# Mutations at the interface of a minibinder with Pseudomonas DnaK

The binder covered one face of a helix in the target, the Pseudomonas molecular chaperone DnaK. This surface ran from charged and polar residues through a nonpolar patch of alanine, leucine and isoleucine to a nearby serine and aspartate. The 93-residue minibinder met it mainly with helices 1 and 4.

Target sequence, possibly a single domain: MTEEQLLAQSADDYMNAEQLAFFKQLLGTKADSIRERIRANQLLCQIERQADASDAASIEEDRTKALRLIDMDNGILANIKAALDAMSDGQYGYCQDTGEPITLKRLLLIPESLLCVDAMEARESRSRHQRAA

Starting binder sequence: SNPEFVFAMVLFHLMKRRALREGLGDPEELDEAYEEFEKHVMNSDLDKMEEAIPELKELIKGGEEVYKDVYPQVSKNLKKFEAQEEAAEAAAQ

A model of the two together, with the target as the first chain:
Amino acid sequence: MTEEQLLAQSADDYMNAEQLAFFKQLLGTKADSIRERIRANQLLCQIERQADASDAASIEEDRTKALRLIDMDNGILANIKAALDAMSDGQYGYCQDTGEPITLKRLLLIPESLLCVDAMEARESRSRHQRAA
Amino acid sequence: SNPEFVFAMVLFHLMKRRALREGLGDPEELDEAYEEFEKHVMNSDLDKMEEAIPELKELIKGGEEVYKDVYPQVSKNLKKFEAQEEAAEAAAQ
Repeated sequence: MTEEQLLAQSADDYMNAEQLAFFKQLLGTKADSIRERIRANQLLCQIERQADASDAASIEEDRTKALRLIDMDNGILANIKAALDAMSDGQYGYCQDTGEPITLKRLLLIPESLLCVDAMEARESRSRHQRAA
Repeated sequence: SNPEFVFAMVLFHLMKRRALREGLGDPEELDEAYEEFEKHVMNSDLDKMEEAIPELKELIKGGEEVYKDVYPQVSKNLKKFEAQEEAAEAAAQ
């Protein structure tokens, strides 16, 4: 099934077996790519340690970027695992905070999403007010 | 685990970084090439990733010399990295 065919389905088809299979494959492909990207960034950190001292500041900046990308990617993998677990529980695609369906357009961009946009904004707003209080 | 995937990612990254640091190409073209490469990475399209290497070489002034310098560095370090991973996995079993 293509993205065009997916988006043409009615709201009553939301997360039927065909749509779940589509997103499961998308999540699996993304997880594999993310794991290989982590390995690539880990290797980059090792190679960069061999640079001479004249480039030390630039090399340390690149190493810091690679480590931040590894941390970000581990976060994505955790969300992919949570999304796949939600499929097993029949909850994939439904916002964890509101229970509302997450749009297919959002899931095509970020299939590991566990919250709708409104719920993400609400959490950010609560976090700022709690910190200020 | 796909060593060709990791090799292509690291090779592309190091060549692009070398070119940017040494002023061996148009930064905008190199960044656009990297963005396109990342699409292939996210699609797990190894064939497209590997095709992107000679394309990047053409964008880099002296790209063949950059490739010849970086390629064996990546190859040697990837073999070492994989040996470390194999030893760690064996110890965990």

All structures and effects on binding were a prediction model's estimates, presumably reasonable but never measured. Each binder mutant was made from, and compared with, the best design so far, called the baseline.

## The nonpolar patch and its borders

The mutant combining N2K, M9H and F81I was predicted to bind far worse than the starting design. Binder Phe81 had lain against target Arg39, Gln42, Leu43 and Gln46, whereas the smaller Ile81 reached only Leu43 and Gln46. Binder Gln84 also lost its hydrogen bond to target Gln46, while His9 kept methionine's partners and position 2 stayed marginal. Losing the ring plausibly mattered, though it was not tested alone.

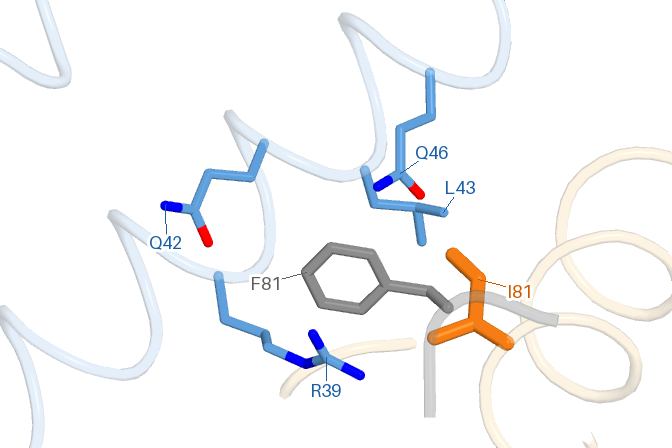
F81I beside target Arg39, Gln42, Leu43 and Gln46, with the old side chain gray, the new one orange and target residues blue. These views use one predicted model apiece and draw its polar contacts as dashes; the text follows the consensus of the predictions, so the two can differ.

L14Y, R17L and F81H together were far inferior by the score. In the baseline, binder Leu14 rested on target Leu44 and Ile47, and binder Arg17 formed salt bridges with target Glu48 and Asp62. The mutant could not be placed reliably, so removal of the charge and added polarity at nonpolar contacts remained only possible causes.

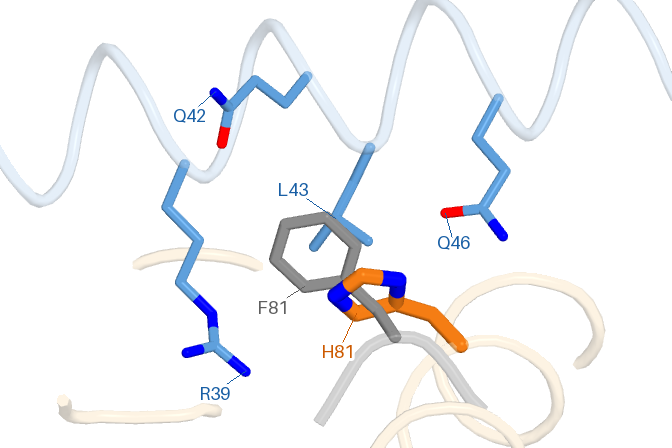
F81H with target Arg39, Gln42, Leu43 and Gln46.

V6E was expected to hurt binding. Like valine, binder Glu6 lay against target Arg39 and Ala40, and it added a salt bridge to that arginine. The cost of partly burying a carboxylate beside the alanine may have outweighed the new charge pair.

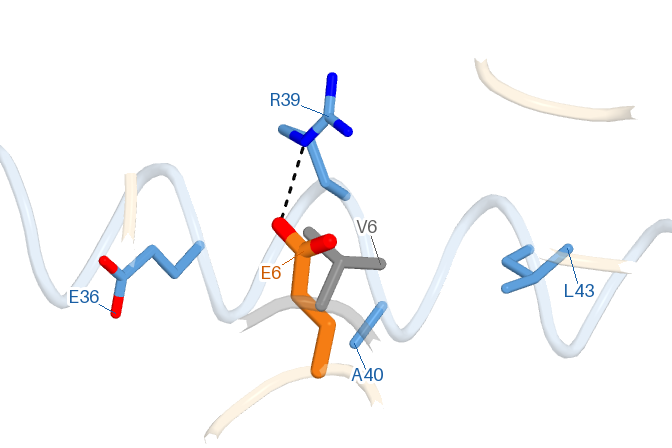
V6E among target Glu36, Arg39, Ala40 and Leu43.

With V10F, predicted binding was far worse. Binder Val10 had nestled among target Ala40, Leu43 and Leu44, and the mutant gave no dependable bound arrangement. A site that fitted valine probably lacked room for an aromatic ring.

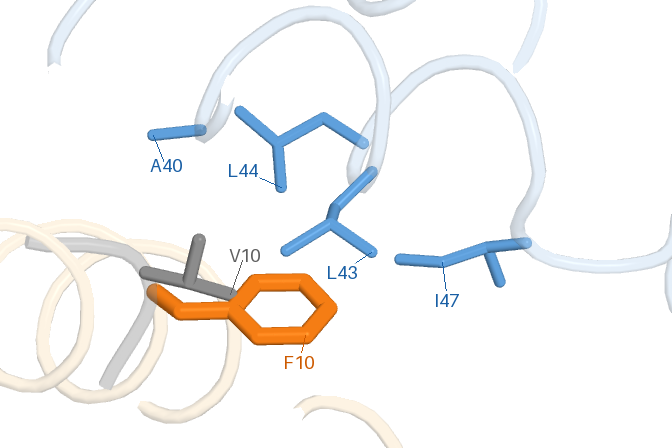
V10F facing target Ala40, Leu43, Leu44 and Ile47.

Combining V6F, N77L and E85K was expected to hurt greatly, and the binder's placement became uncertain. The mutations added bulk beside target Ala40, removed the amide that bonded to target Gln50, and reversed a charge paired with target Arg39. Any of these could have contributed.

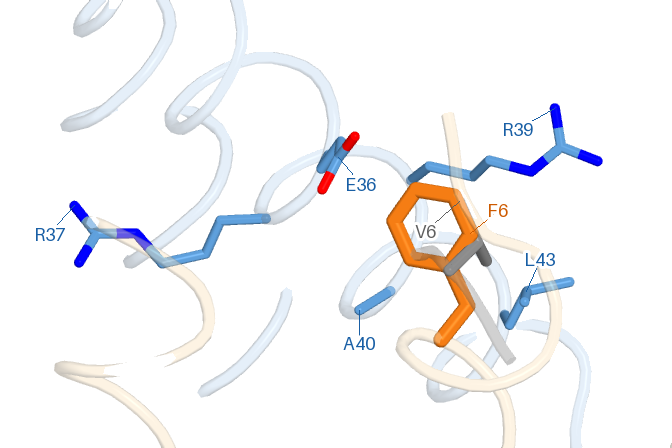
V6F near target Glu36, Arg39, Ala40 and Leu43.

## The rim of the interface

F5M was superior by the score and entered the baseline. Binder Phe5 had pressed against target Glu36; Met5 only grazed it, while binder Met9 gained contact with it. The flexible methionine may have let its neighbor settle closer to the target helix.

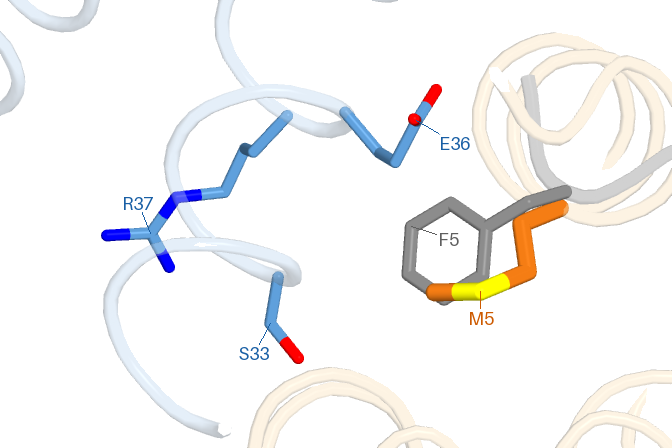
F5M beside target Ser33, Glu36 and Arg37.

S44E left predicted binding about the same and was not kept. Binder Glu44 preserved serine's hydrogen bond to target Ser33 and added packing there and on target Lys30. The binder shifted, with its Met5 reaching target Arg37 but its Val10 leaving target Ala40, so gains and losses seemingly canceled.

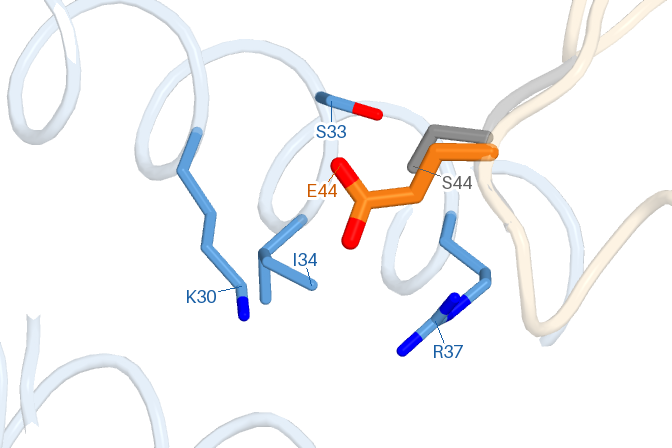
S44E near target Lys30, Ser33, Ile34 and Arg37, with the old binder laid onto the new pose.

The N2S, L14F and Q84E mutant was far inferior by the score. Binder Ser2 and Phe14 kept their predecessors' partners, but Glu84 lost the hydrogen bond to target Gln46. Binder Arg21 also switched its salt bridge from target Asp62 to Asp55. The larger ring at position 14 might have displaced this end of helix 1, although its effect was not isolated.

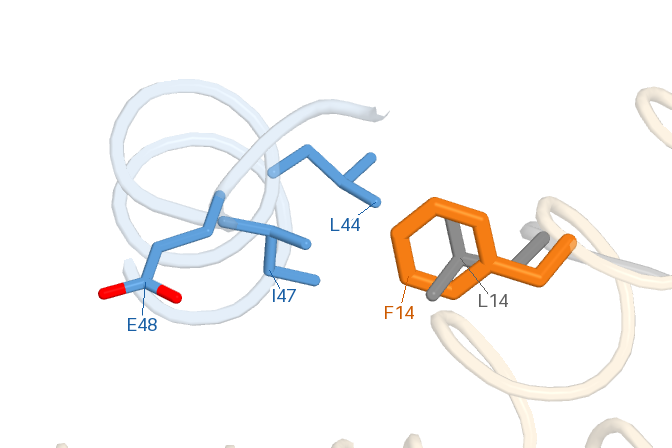
L14F against target Leu44, Ile47 and Glu48.

E82V was predicted to bind better and was carried forward. Binder Glu82 had made no lasting target contact, and Val82 merely brushed target Arg39. Elsewhere, binder Met42 traded target Lys30 for Arg37, and binder Gln73 left target Ile47. These contacts did not clearly explain the gain.

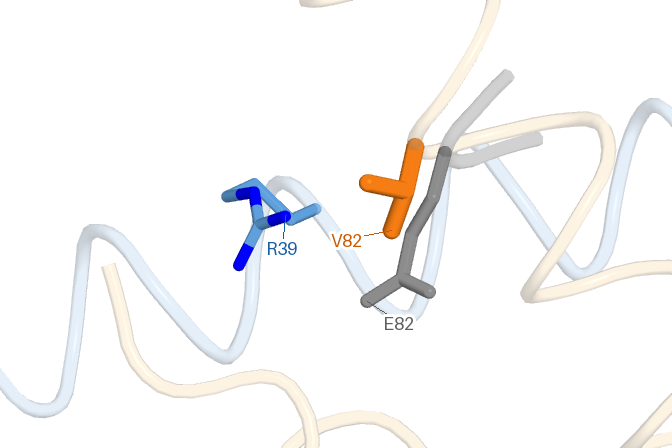
E82V near target Arg39.

H13Y made little difference by the score, so the baseline stood. Binder histidine and tyrosine both leaned on target Leu44, suggesting that either ring could cover this nonpolar side chain.

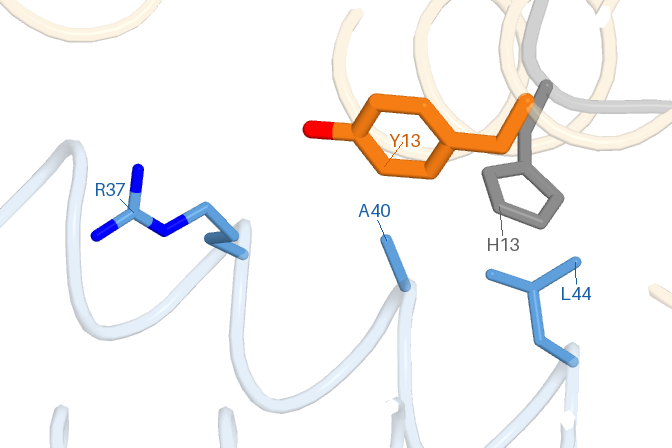
H13Y with target Arg37, Ala40 and Leu44.

L14M, S44L and N77T were jointly expected to be neutral and were not retained. Binder Met14 kept leucine's contacts, and Thr77 touched target Leu43 as well as Ile47. At binder position 44, leucine exchanged a hydrogen bond for packing along target Thr29, Asp32 and Ser33, perhaps an even trade.

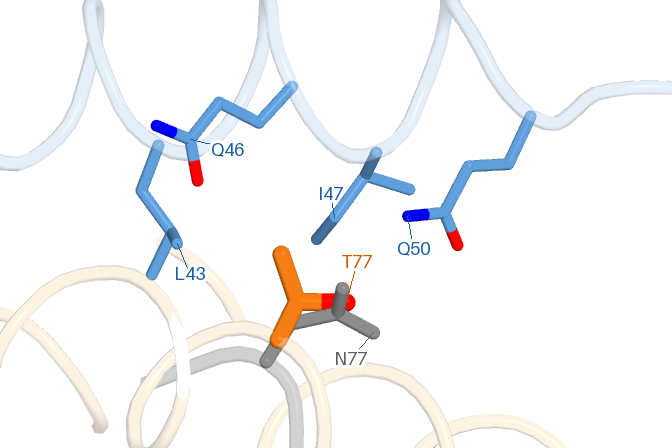
N77T beside target Leu43, Gln46, Ile47 and Gln50.

## Target Arg37 and the polar flanks

For M9Y, V41R and V82Y together, predicted binding was far worse. Binder Tyr9 gained a hydrogen bond to target Asn41 but lost methionine's contact with target Glu36, and binder position 82 stayed peripheral. Binder Arg41 still bonded to target Ser33 but brought a positive charge close to target Arg37. Repulsion and crowding were both plausible causes.

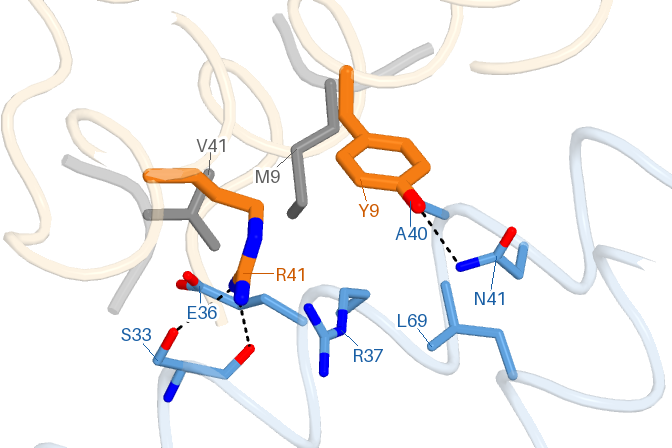
M9Y and V41R among target Ser33, Glu36, Arg37, Ala40 and Asn41.

E38Y was expected to hurt severely. Glu38, on binder helix 2, had formed a salt bridge with target Arg37, which Tyr38 replaced with a hydrogen bond and packing. Binder Arg21 also lost its links to target Ser58 and Asp62. This single mutation suggested that the target arginine preferred a negative partner to a neutral ring.

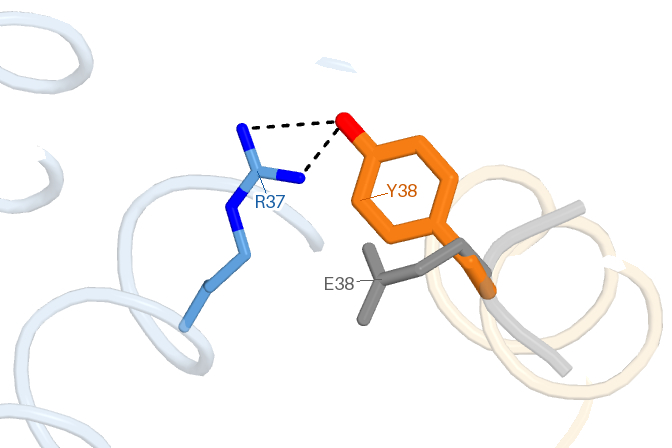
E38Y next to target Arg37.

Q84S was about level with the baseline by the score and was set aside. The shorter binder Ser84 lost glutamine's hydrogen bond to target Gln46, while binder Gln73 regained target Ile47. The bond apparently contributed little, as is common where water can substitute.

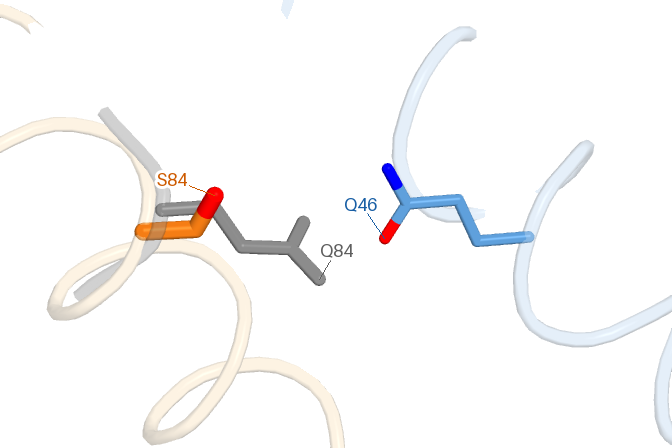
Q84S opposite target Gln46.

The mutant carrying N2R, H13Y and S44G was predicted to bind better and became the baseline. Binder Arg2 kept the backbone hydrogen bond to target Glu36, Tyr13 covered target Leu44, and Gly44 bonded to target Ser33 through the backbone. Binder Met5 gained target Ser33, while binder Met42 exchanged that residue for target Lys30. Glycine may have allowed a closer fit, or arginine may have complemented the nearby acid, though no salt bridge appeared. H13Y alone had been neutral, and the other mutations were not separated.

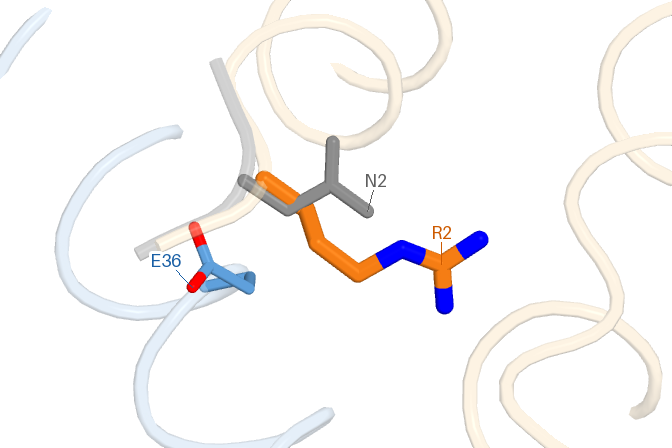
N2R beside target Glu36.

Q73H was expected neither to help nor to hurt and was not adopted. Binder His73 rested on target Ile47 as glutamine had. Binder Leu14 lost that isoleucine while binder Met42 regained target Ser33, possibly offsetting changes.

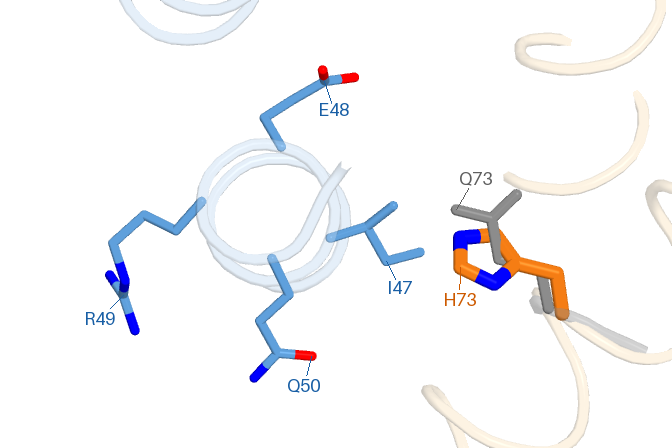
Q73H near target Ile47, Glu48, Arg49 and Gln50.

L14F, M42E and N77G gave a mutant that was inferior by the score. Binder Met42 had spanned target Lys30, Ile34 and Arg37, whereas Glu42 offered only a salt bridge to the arginine. Binder Gly77 largely gave up the contact with target Ile47, although Phe14 extended to target Glu48. Lost packing probably outweighed the additions, but no single mutation could be blamed.

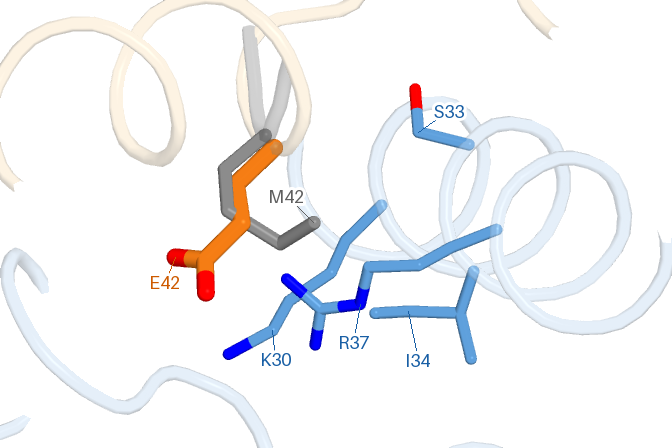
M42E with target Lys30, Ser33, Ile34 and Arg37.

After S1N, predicted binding was essentially unchanged, and the baseline kept serine. Both residues hydrogen-bonded to target Arg39, so either small polar residue seemed adequate at the binder's terminus.

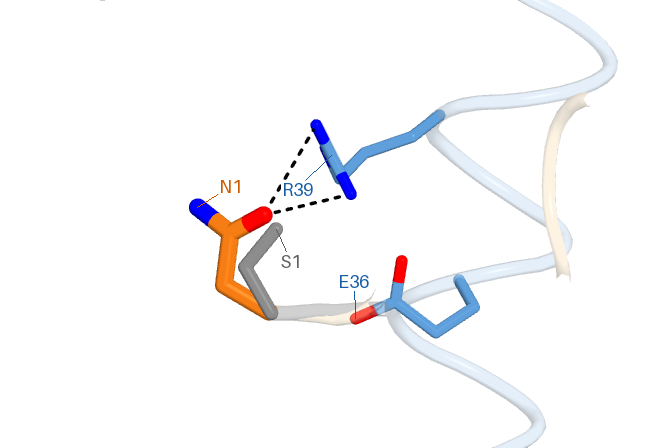
S1N near target Glu36 and Arg39.

M9Q, R17K and G44M in combination were predicted to bind worse. Binder Gln9 bonded to the backbone of target Glu36 but kept methionine's packing only on target Ala40. Binder Lys17 preserved the salt bridge to target Asp62, while binder Arg21 lost its own. Binder Met44 replaced glycine's backbone bond with packing on target Asp32, Ser33 and Glu36, and binder Val41 also lost its bond to that serine. Thinner packing at position 9 or a displaced loop could have been responsible.

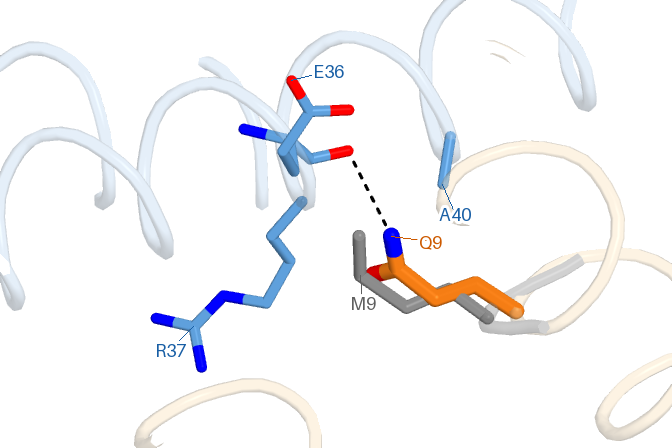
M9Q against target Glu36, Arg37 and Ala40.

## The whole interface

The best design carried N2R, F5M, H13Y, S44G and E82V. It was far superior to the start by the score, and its interface was modelled with confidence.

Final binder sequence: SRPEMVFAMVLFYLMKRRALREGLGDPEELDEAYEEFEKHVMNGDLDKMEEAIPELKELIKGGEEVYKDVYPQVSKNLKKFVAQEEAAEAAAQ

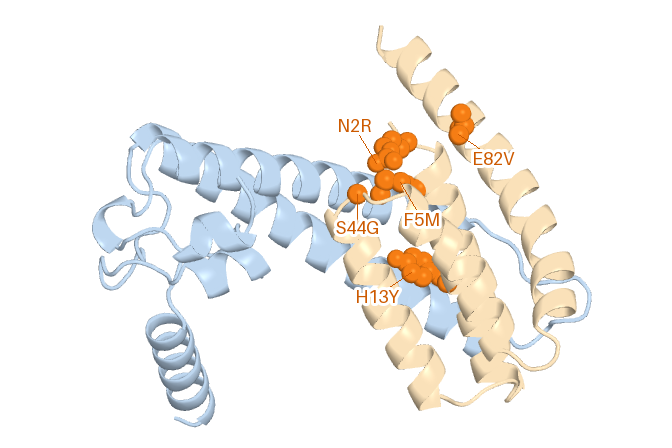
The final complex, with the target pale blue, the binder pale orange and side chains that differ from the start as orange spheres.

The predictions favored compact nonpolar side chains at binder positions 6 and 10, over target Ala40, Leu43 and Leu44. Binder Met9, Leu14, Leu78 and Phe81 surrounded this center, and Met42 covered target Ile34, although support for these came only from contacts or combined mutations. Around them, the favored designs matched charges: binder Glu38 with target Arg37, the best-supported pair, binder Arg17 and Arg21 with target Asp62, and binder Glu85 with target Arg39.

At the binder's rim, the predictions preferred Met5, Val82 and the combination of Arg2, Tyr13 and Gly44, and tolerated the single mutations tried at positions 1, 73 and 84. They disfavored a carboxylate at position 6, phenylalanine at 10 and tyrosine in place of the acid at 38. With less certainty, they also argued against aromatic residues at 14, a positive charge at 41 and replacement of Met9 or Phe81.